# Fitting a helical minibinder to the strands and loops of RnfH

An exposed β-sheet poses an awkward chemical problem: its nonpolar patches lie among charged side chains and backbone groups that water already satisfies. A binder has to cover the former while replacing the hydrogen bonds it takes from the latter. The site here was such a surface, with its adjoining loops, on protein RnfH from *Sodalis glossinidius*.

Target sequence: MPDIRVEVVYALPERQYLRQLVLEEGSTLEQAIHASGLLALRQDIDLSVNKVGIFSRPAKLEDTLSDGDRVEIYRPLLIDPKELRRQRADRTRK

Starting minibinder, 86 residues: GLSRKEIERRVSRFVEELVKEAPKHGESISKDDAKDLKRTLVTFFSQPEASERKARAVLSVMGRQLGAYGAMKSLEEGFMREMFNQ

The two are predicted to dock like this:
């Protein structure tokens, strides 16, 4: 039975996580993320919030993986005072 | 390997080049994002298990997170050669 080799990546300024996995052919992006152990390790990862991708292209959790794929978990946009002020201004703009 | 100080110097130069490159791709990198990228790369290259494969993975993720993927890809090979002596 063929297996596939994939990598799951999550990068923070203080630490970069790069996990190589062997999964069954037909495994999904979500299955790879769970198998990586990153959800147990990082409480800041929430798959309903964090965007995900394959080789810098947006992807869906149910997408199936190919051998050699790199699954990427992206940090959410940082909310800073300028960005929050802009969002509030947009609500009052006509 | 490279000393911490040399890593900081080369990473800072790369980030400065990336900021200048971004407009050519319709991209921009804020000062806060540039600072975040510098910290990320200095931390990464200061680790003994840093490798070219892992570096490319980190650049790919950071390029997407910062909205600077085009600029990142444009400068990636030169940066890899500088950091890994290809």
């Amino acid at each position: 039975m063929p297996d596939i080799r994939v990598e799951v990546v999550y990068a923070l300024p203080e630490r970069q996580y790069l996990r190589q996995l062997v999964l069954e052919e037909g495994s999904t992006l979500e299955q790879a993320i769970h198998a990586s152990g990153l959800l147990a390790l990082r409480q800041d990862i929430d798959l309903s919030v964090n965007k995900v991708g394959i080789f810098s292209r947006p992807a869906k959790l149910e997408d199936t993986l190919s051998d050699g794929d790199r699954v990427e978990i992206y940090r959410p946009l940082l909310i800073d005072p300028k960005e929050l002020r802009r969002q509030r201004a947009d609500r009052t703009r006509k | 390997g490279l000393s911490r100080k040399e890593i900081e110097r080369r990473v800072s130069r790369f980030v400065e080049e990336l900021v200048k490159e971004a407009p050519k791709h319709g991209e921009s990198i804020s000062k806060d994002d540039a600072k975040d990228l510098k910290r990320t790369l200095v931390t990464f290259f200061s680790q003994p298990e840093a490798s070219e494969r892992k570096a490319r993975a980190v650049l790919s993720v950071m390029g997407r997170q910062l909205g600077a993927y085009g600029a990142m890809k444009s400068l990636e090979e030169g940066f890899m050669r500088e950091m890994f002596n290809q």

All the structures and binding outcomes here were predicted, and none was measured.

In the starting model, binder helix 2 ran past target Pro13, Glu14 and Gln16. Helix 3 crossed the sheet over target Val9, Leu18, Arg70 and Glu72, and helix 4 reached the loop carrying target Ser56. Each variant carried mutations in the binder and was compared with the working design, the best one up to that point.

## Helix 1 and the two helices facing the target

With Phe14Ala in place, the binder roughly matched the starting design in predicted binding. This helix 1 position made no steady contact with the target as either residue, which probably explains why losing a whole aromatic ring mattered so little. Binder Asp36 picked up a contact with target Pro13, but the mutation was not kept.

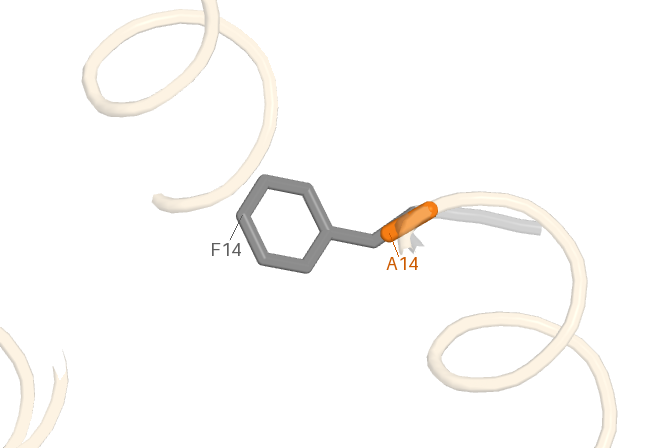
Phe14Ala, with the old side chain gray and the new one orange; target residues, blue in close-ups, are too distant to appear here. These views use one predicted model apiece and draw its polar contacts as dashes; only those that persist from model to model count as bonds in the text.

Ser60Thr hurt predicted binding. On helix 3, the serine had hydrogen-bonded to target Ser56, Arg70 and Glu72, and its backbone also bonded to Ser56. Threonine retains the hydroxyl but adds a methyl branch, which may have crowded this polar cluster. The variant could not be placed reliably on the target, so that remained an inference, and serine stayed.

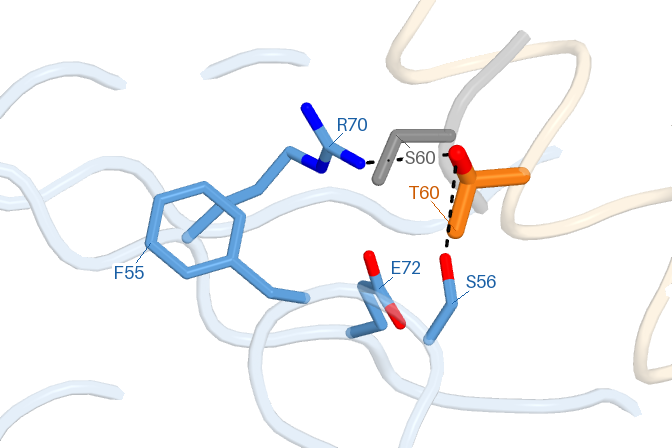
Ser60Thr beside target Phe55, Ser56, Arg70 and Glu72.

Relative to the working design, Asp36Trp with Ala57Trp made a poorer predicted binder. Binder Asp36 had formed a salt bridge with target Arg75, while binder Ala57 lay against target Arg70. No dependable arrangement emerged for the double mutant, which was dropped. Losing the charge pair or forcing an indole into an alanine's space could each have been responsible.

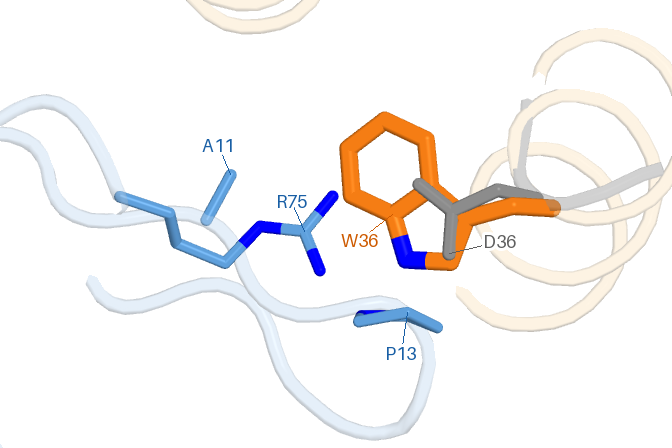
Asp36Trp, laid onto the earlier design's pose, near target Ala11, Pro13 and Arg75.

The Thr40Met variant was also predicted to bind worse. The threonine on helix 2 had rested against target Gln16, and a longer, more flexible side chain may not have fitted where the helix passes the strand. The modelled complex was too uncertain to confirm this, and threonine was retained.

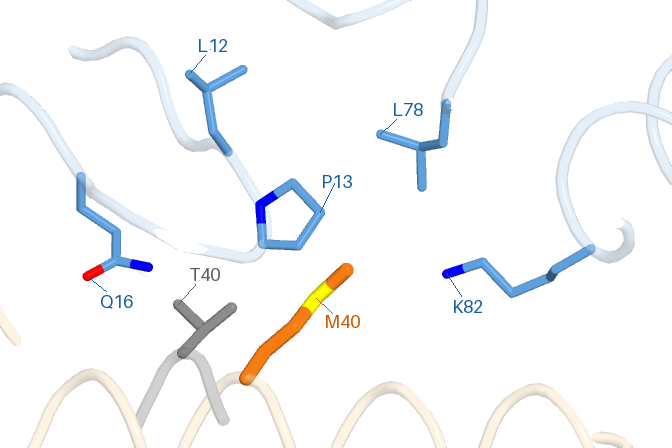
Thr40Met with target Leu12, Pro13, Gln16, Leu78 and Lys82.

## Around the target's Ser56 loop

With Tyr69Val in place, the binder far outperformed the working design in the predictions. Both residues packed from helix 4 against target Ser56, but in the valine variant binder Arg64 gained a hydrogen bond to that serine's backbone. The smaller side chain plausibly let the neighbouring helices settle better against the loop. This became the working design.

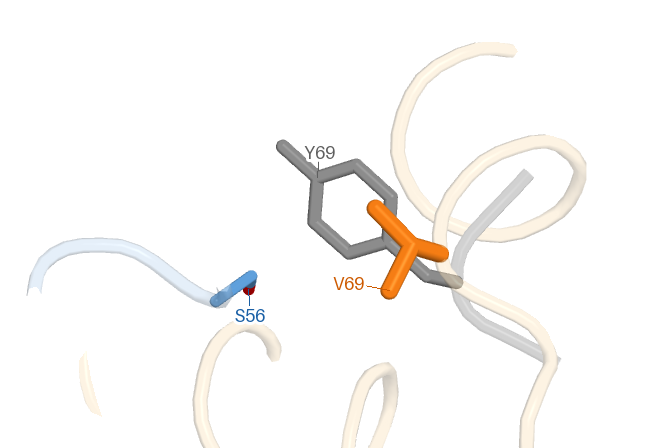
Tyr69Val next to target Ser56.

Ser60Gln together with Leu66Ile badly hurt modelled binding. The glutamine kept the position's backbone bond to target Ser56 and a bond to target Arg70, but lost the serine's other bonds to Ser56 and Glu72. Binder Arg64 also lost its new hydrogen bond, and binder Val69 its packing. Position 66 had no steady target contact before or after, so I would suspect the longer side chain at 60, although an effect of isoleucine on the helix could not be excluded. Neither was kept.

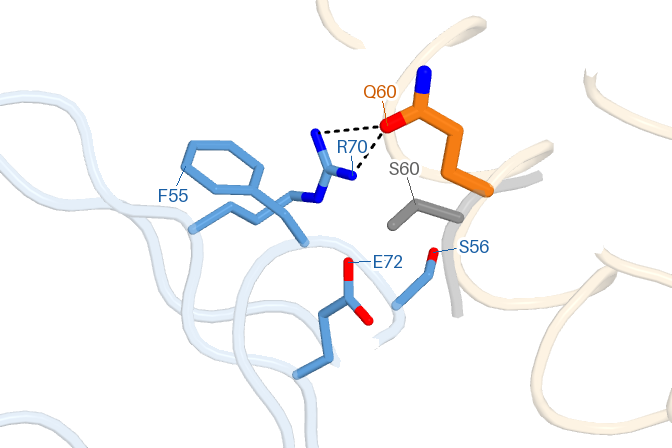
Ser60Gln among target Phe55, Ser56, Arg70 and Glu72.

## Helix 2 and the target's N-terminal strands

Relative to the working design, Asp33Gln made a better predicted binder, and it was carried forward. Neither residue at this helix 2 position held a steady contact with the target, so the contacts did not explain the gain. Removing a negative charge or favoring the helix might have contributed.

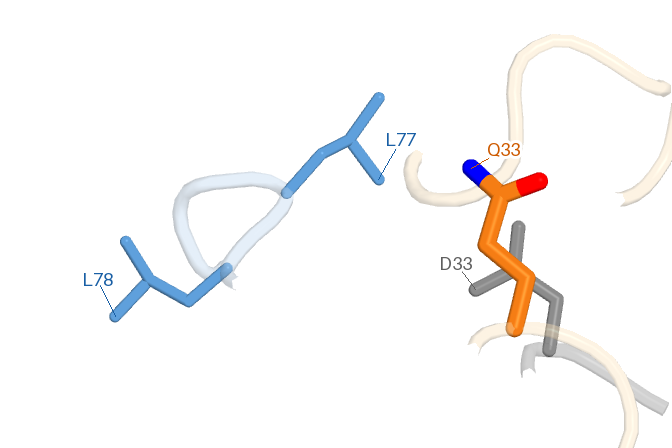
Asp33Gln with target Leu77 and Leu78.

The variant combining Arg39Leu and Arg53Glu was computed to bind far worse. Binder Arg39 had leaned on target Pro13, and binder Arg53, on helix 3, had formed a salt bridge with target Glu7. The variant had no trustworthy placement and was discarded. Setting one carboxylate opposite another was the obvious chemical liability, though the pairing left its share of the damage unknown.

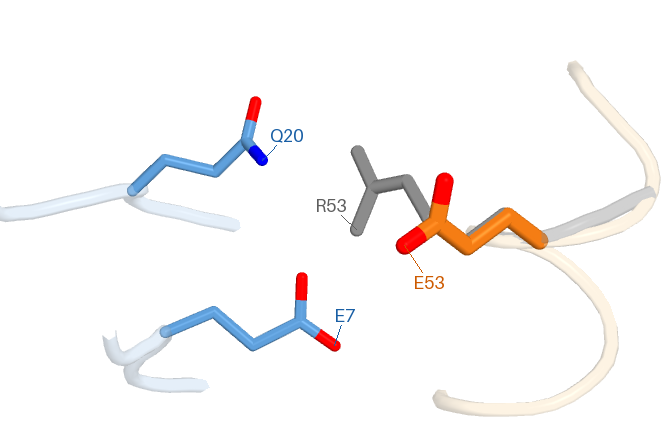
Arg53Glu, superimposed on the earlier design's pose, near target Glu7 and Gln20.

With Arg39Lys and Phe44Leu in place, the binder was predicted to outperform the working design. Lysine still packed against target Pro13, and leucine preserved the backbone hydrogen bond from position 44 to target Gln16. The differences lay on helix 3: binder Arg53 gained packing against target Glu7 and Leu18, binder Lys54 bonded to the backbone of target Gln16, and binder Ser60 lost its bond to target Arg70. A smaller residue at 44 may have let the helices reseat, but neither mutation was tested alone. Both joined the working design.

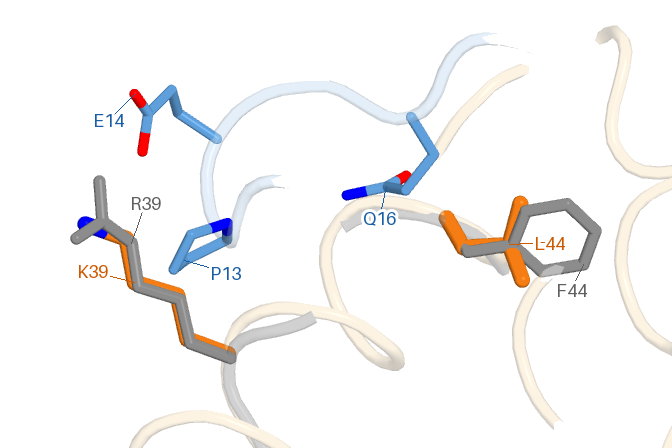
Arg39Lys and Phe44Leu alongside target Pro13, Glu14 and Gln16.

## Across the sheet and its margins

Ser60Tyr paired with Gln65Asp sharply weakened predicted binding, and both were set aside. Tyrosine exchanged the serine's hydrogen bonds to target Ser56 and Glu72 for packing against target Arg70. Aspartate kept the glutamine's bond to the backbone of target Arg75 but no longer packed against target Tyr74, Arg75 and Leu78, presumably because it was shorter. Both sites thus gave something up.

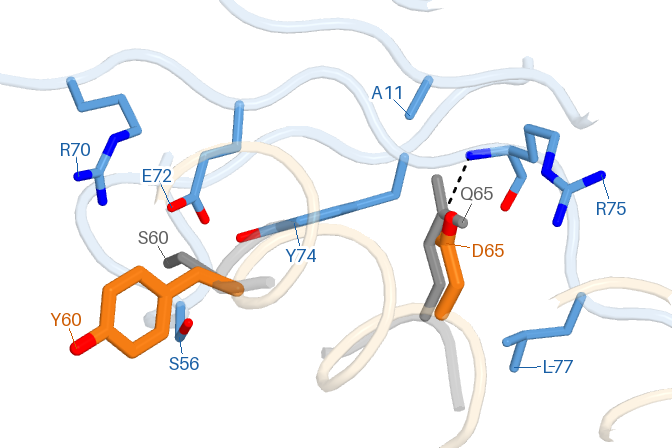
Gln65Asp and Ser60Tyr with target residues including Ser56, Arg70, Glu72, Tyr74 and Arg75.

Relative to the working design, Leu44Tyr with Gln47Arg made a far poorer binder in the predictions. Tyrosine lay against target Gln16 without the leucine's backbone hydrogen bond. The arginine, replacing a loop residue with no steady contact, only grazed target Arg15. The contacts that binder Arg53 and Lys54 had gained when Leu44 came in disappeared. That fitted the idea that an aromatic ring at 44 hinders seating, without isolating it, and the pair was rejected.

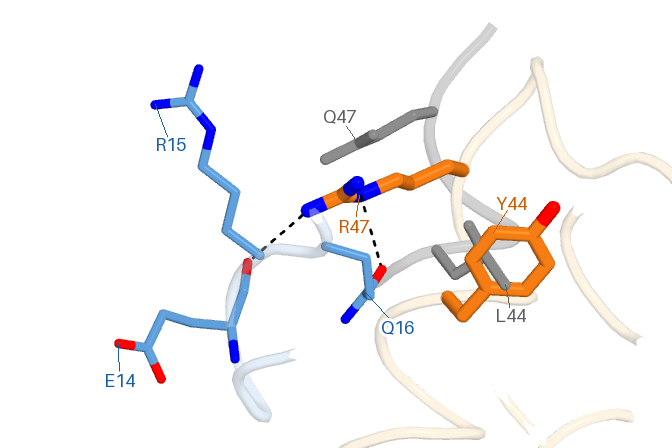
Leu44Tyr and Gln47Arg near target Glu14, Arg15 and Gln16.

The Val61Met and Met62Gln variant was likewise expected to bind far worse. Methionine at 61 touched the same target residues as valine: Val9, Glu72 and Tyr74. Position 62 went from brushing target Ala11, Arg75 and Leu78 to brushing only Ala11. Further along the helix, binder Arg53 lost its packing on target Glu7 and Leu18, and binder Ala57 left target Val9. Extra bulk at 61 might have lifted the helix, or a polar residue at 62 might have disturbed the binder's own packing. Neither was retained.

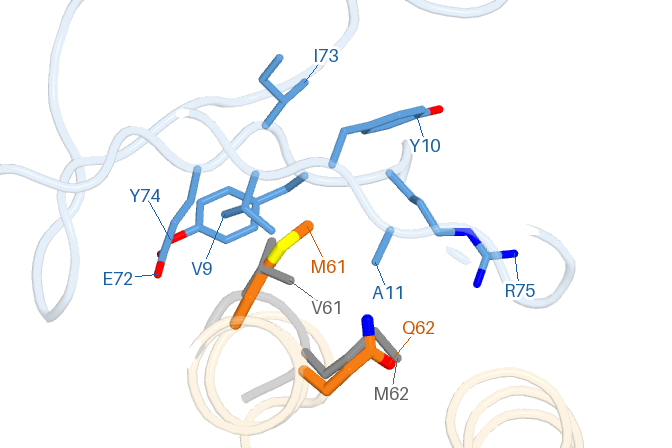
Val61Met and Met62Gln with target residues including Val9, Ala11, Glu72 and Tyr74.

With Lys39Val and Arg56Trp in place, the binder about matched the working design in modelled binding, and the pair was not adopted. Valine packed on target Pro13 as lysine had, while tryptophan, like the arginine before it, scarcely reached target Arg70. A proline ring offers mainly hydrocarbon surface, so that contact probably did not require a charge.

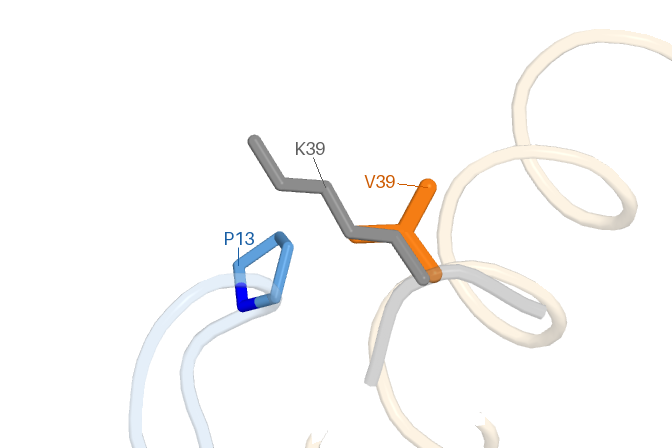
Lys39Val against target Pro13.

## Along the face of helix 3

Lys54Leu together with Arg64Gln left predicted binding essentially unchanged. Leucine kept the lysine's contact with target Leu18 but lost those with target Gln16, and the backbone bonds from binder Thr40 and Leu44 to Gln16 went too. Glutamine covered target Ser56, Pro58 and Tyr74 just as arginine had. The lost hydrogen bonds were apparently dispensable or compensated, and the working design stayed as it was.

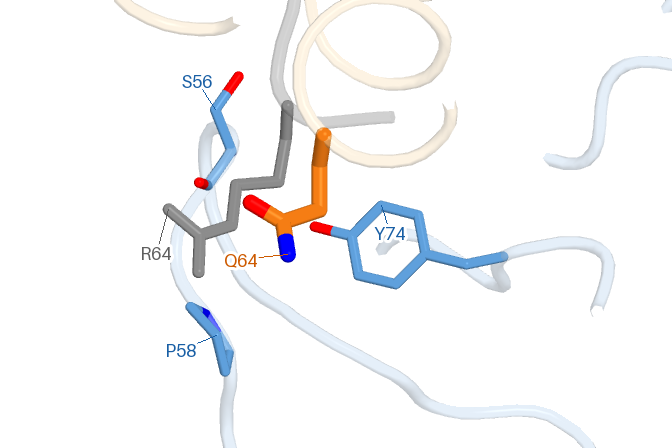
Arg64Gln beside target Ser56, Pro58 and Tyr74.

Relative to the working design, Val61Ala gave a roughly equivalent predicted binder, so valine remained. Alanine still touched target Glu72 but not target Val9 or Tyr74, while binder Ala57 gained a contact with target Leu18. A small adjustment of the helix may have offset the lost packing. Read beside the methionine double mutant, this tentatively suggested that the position tolerates shrinking better than growing.

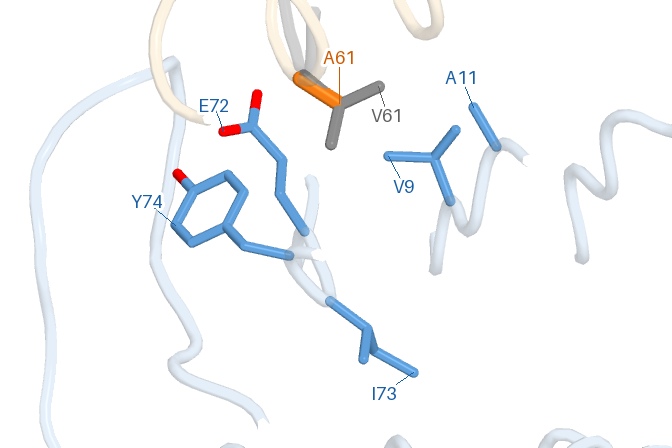
Val61Ala over target Val9, Ala11, Glu72, Ile73 and Tyr74.

The variant carrying Ser60Tyr alone was predicted to bind worse and was not kept. The backbone bond to target Ser56 survived, but the side-chain bonds to target Ser56 and Glu72 were gone, probably because the ring carried the hydroxyl too far out. The penalty was smaller than with Gln65Asp added on the same background, implying that the aspartate had done harm of its own in that pair.

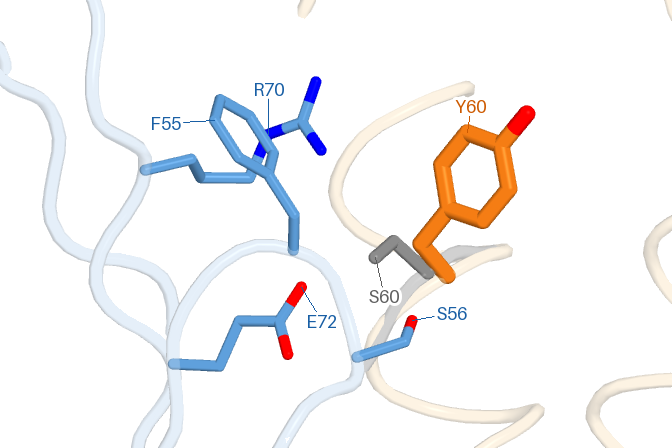
Ser60Tyr with target Phe55, Ser56, Arg70 and Glu72.

## The interface as a whole

The best design of the series carried Asp33Gln, Arg39Lys, Phe44Leu and Tyr69Val. It was predicted to bind far better than the start, with a confidently modelled interface.

Final sequence: GLSRKEIERRVSRFVEELVKEAPKHGESISKDQAKDLKKTLVTLFSQPEASERKARAVLSVMGRQLGAVGAMKSLEEGFMREMFNQ

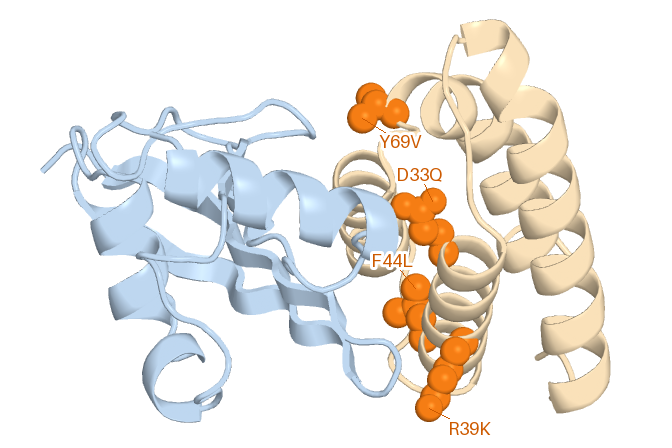
The final complex, with the target pale blue, the binder pale orange and the side chains that differ from the start as orange spheres.

The predictions most clearly favored serine at binder position 60, bonded to target Ser56 and Glu72; every variant with something larger there fared worse. They also favored glutamine at 65, long enough to lie along target Tyr74, Arg75 and Leu78. The salt bridges from binder Asp36 to target Arg75 and from binder Arg53 to target Glu7 looked worth preserving, although each was altered only in a double mutant.

Elsewhere the models preferred modest side chains on the binder: valine over tyrosine at 69, threonine over methionine at 40, valine or alanine at 61 and, on paired evidence, alanine at 57 and leucine over an aromatic at 44. Glutamine was favored over aspartate at 33, while positions 39, 54, 56 and 64 appeared more permissive. The changes to avoid, by these predictions, were added bulk where the helices lie close to the target and the loss of matched polar partners, above all at position 60.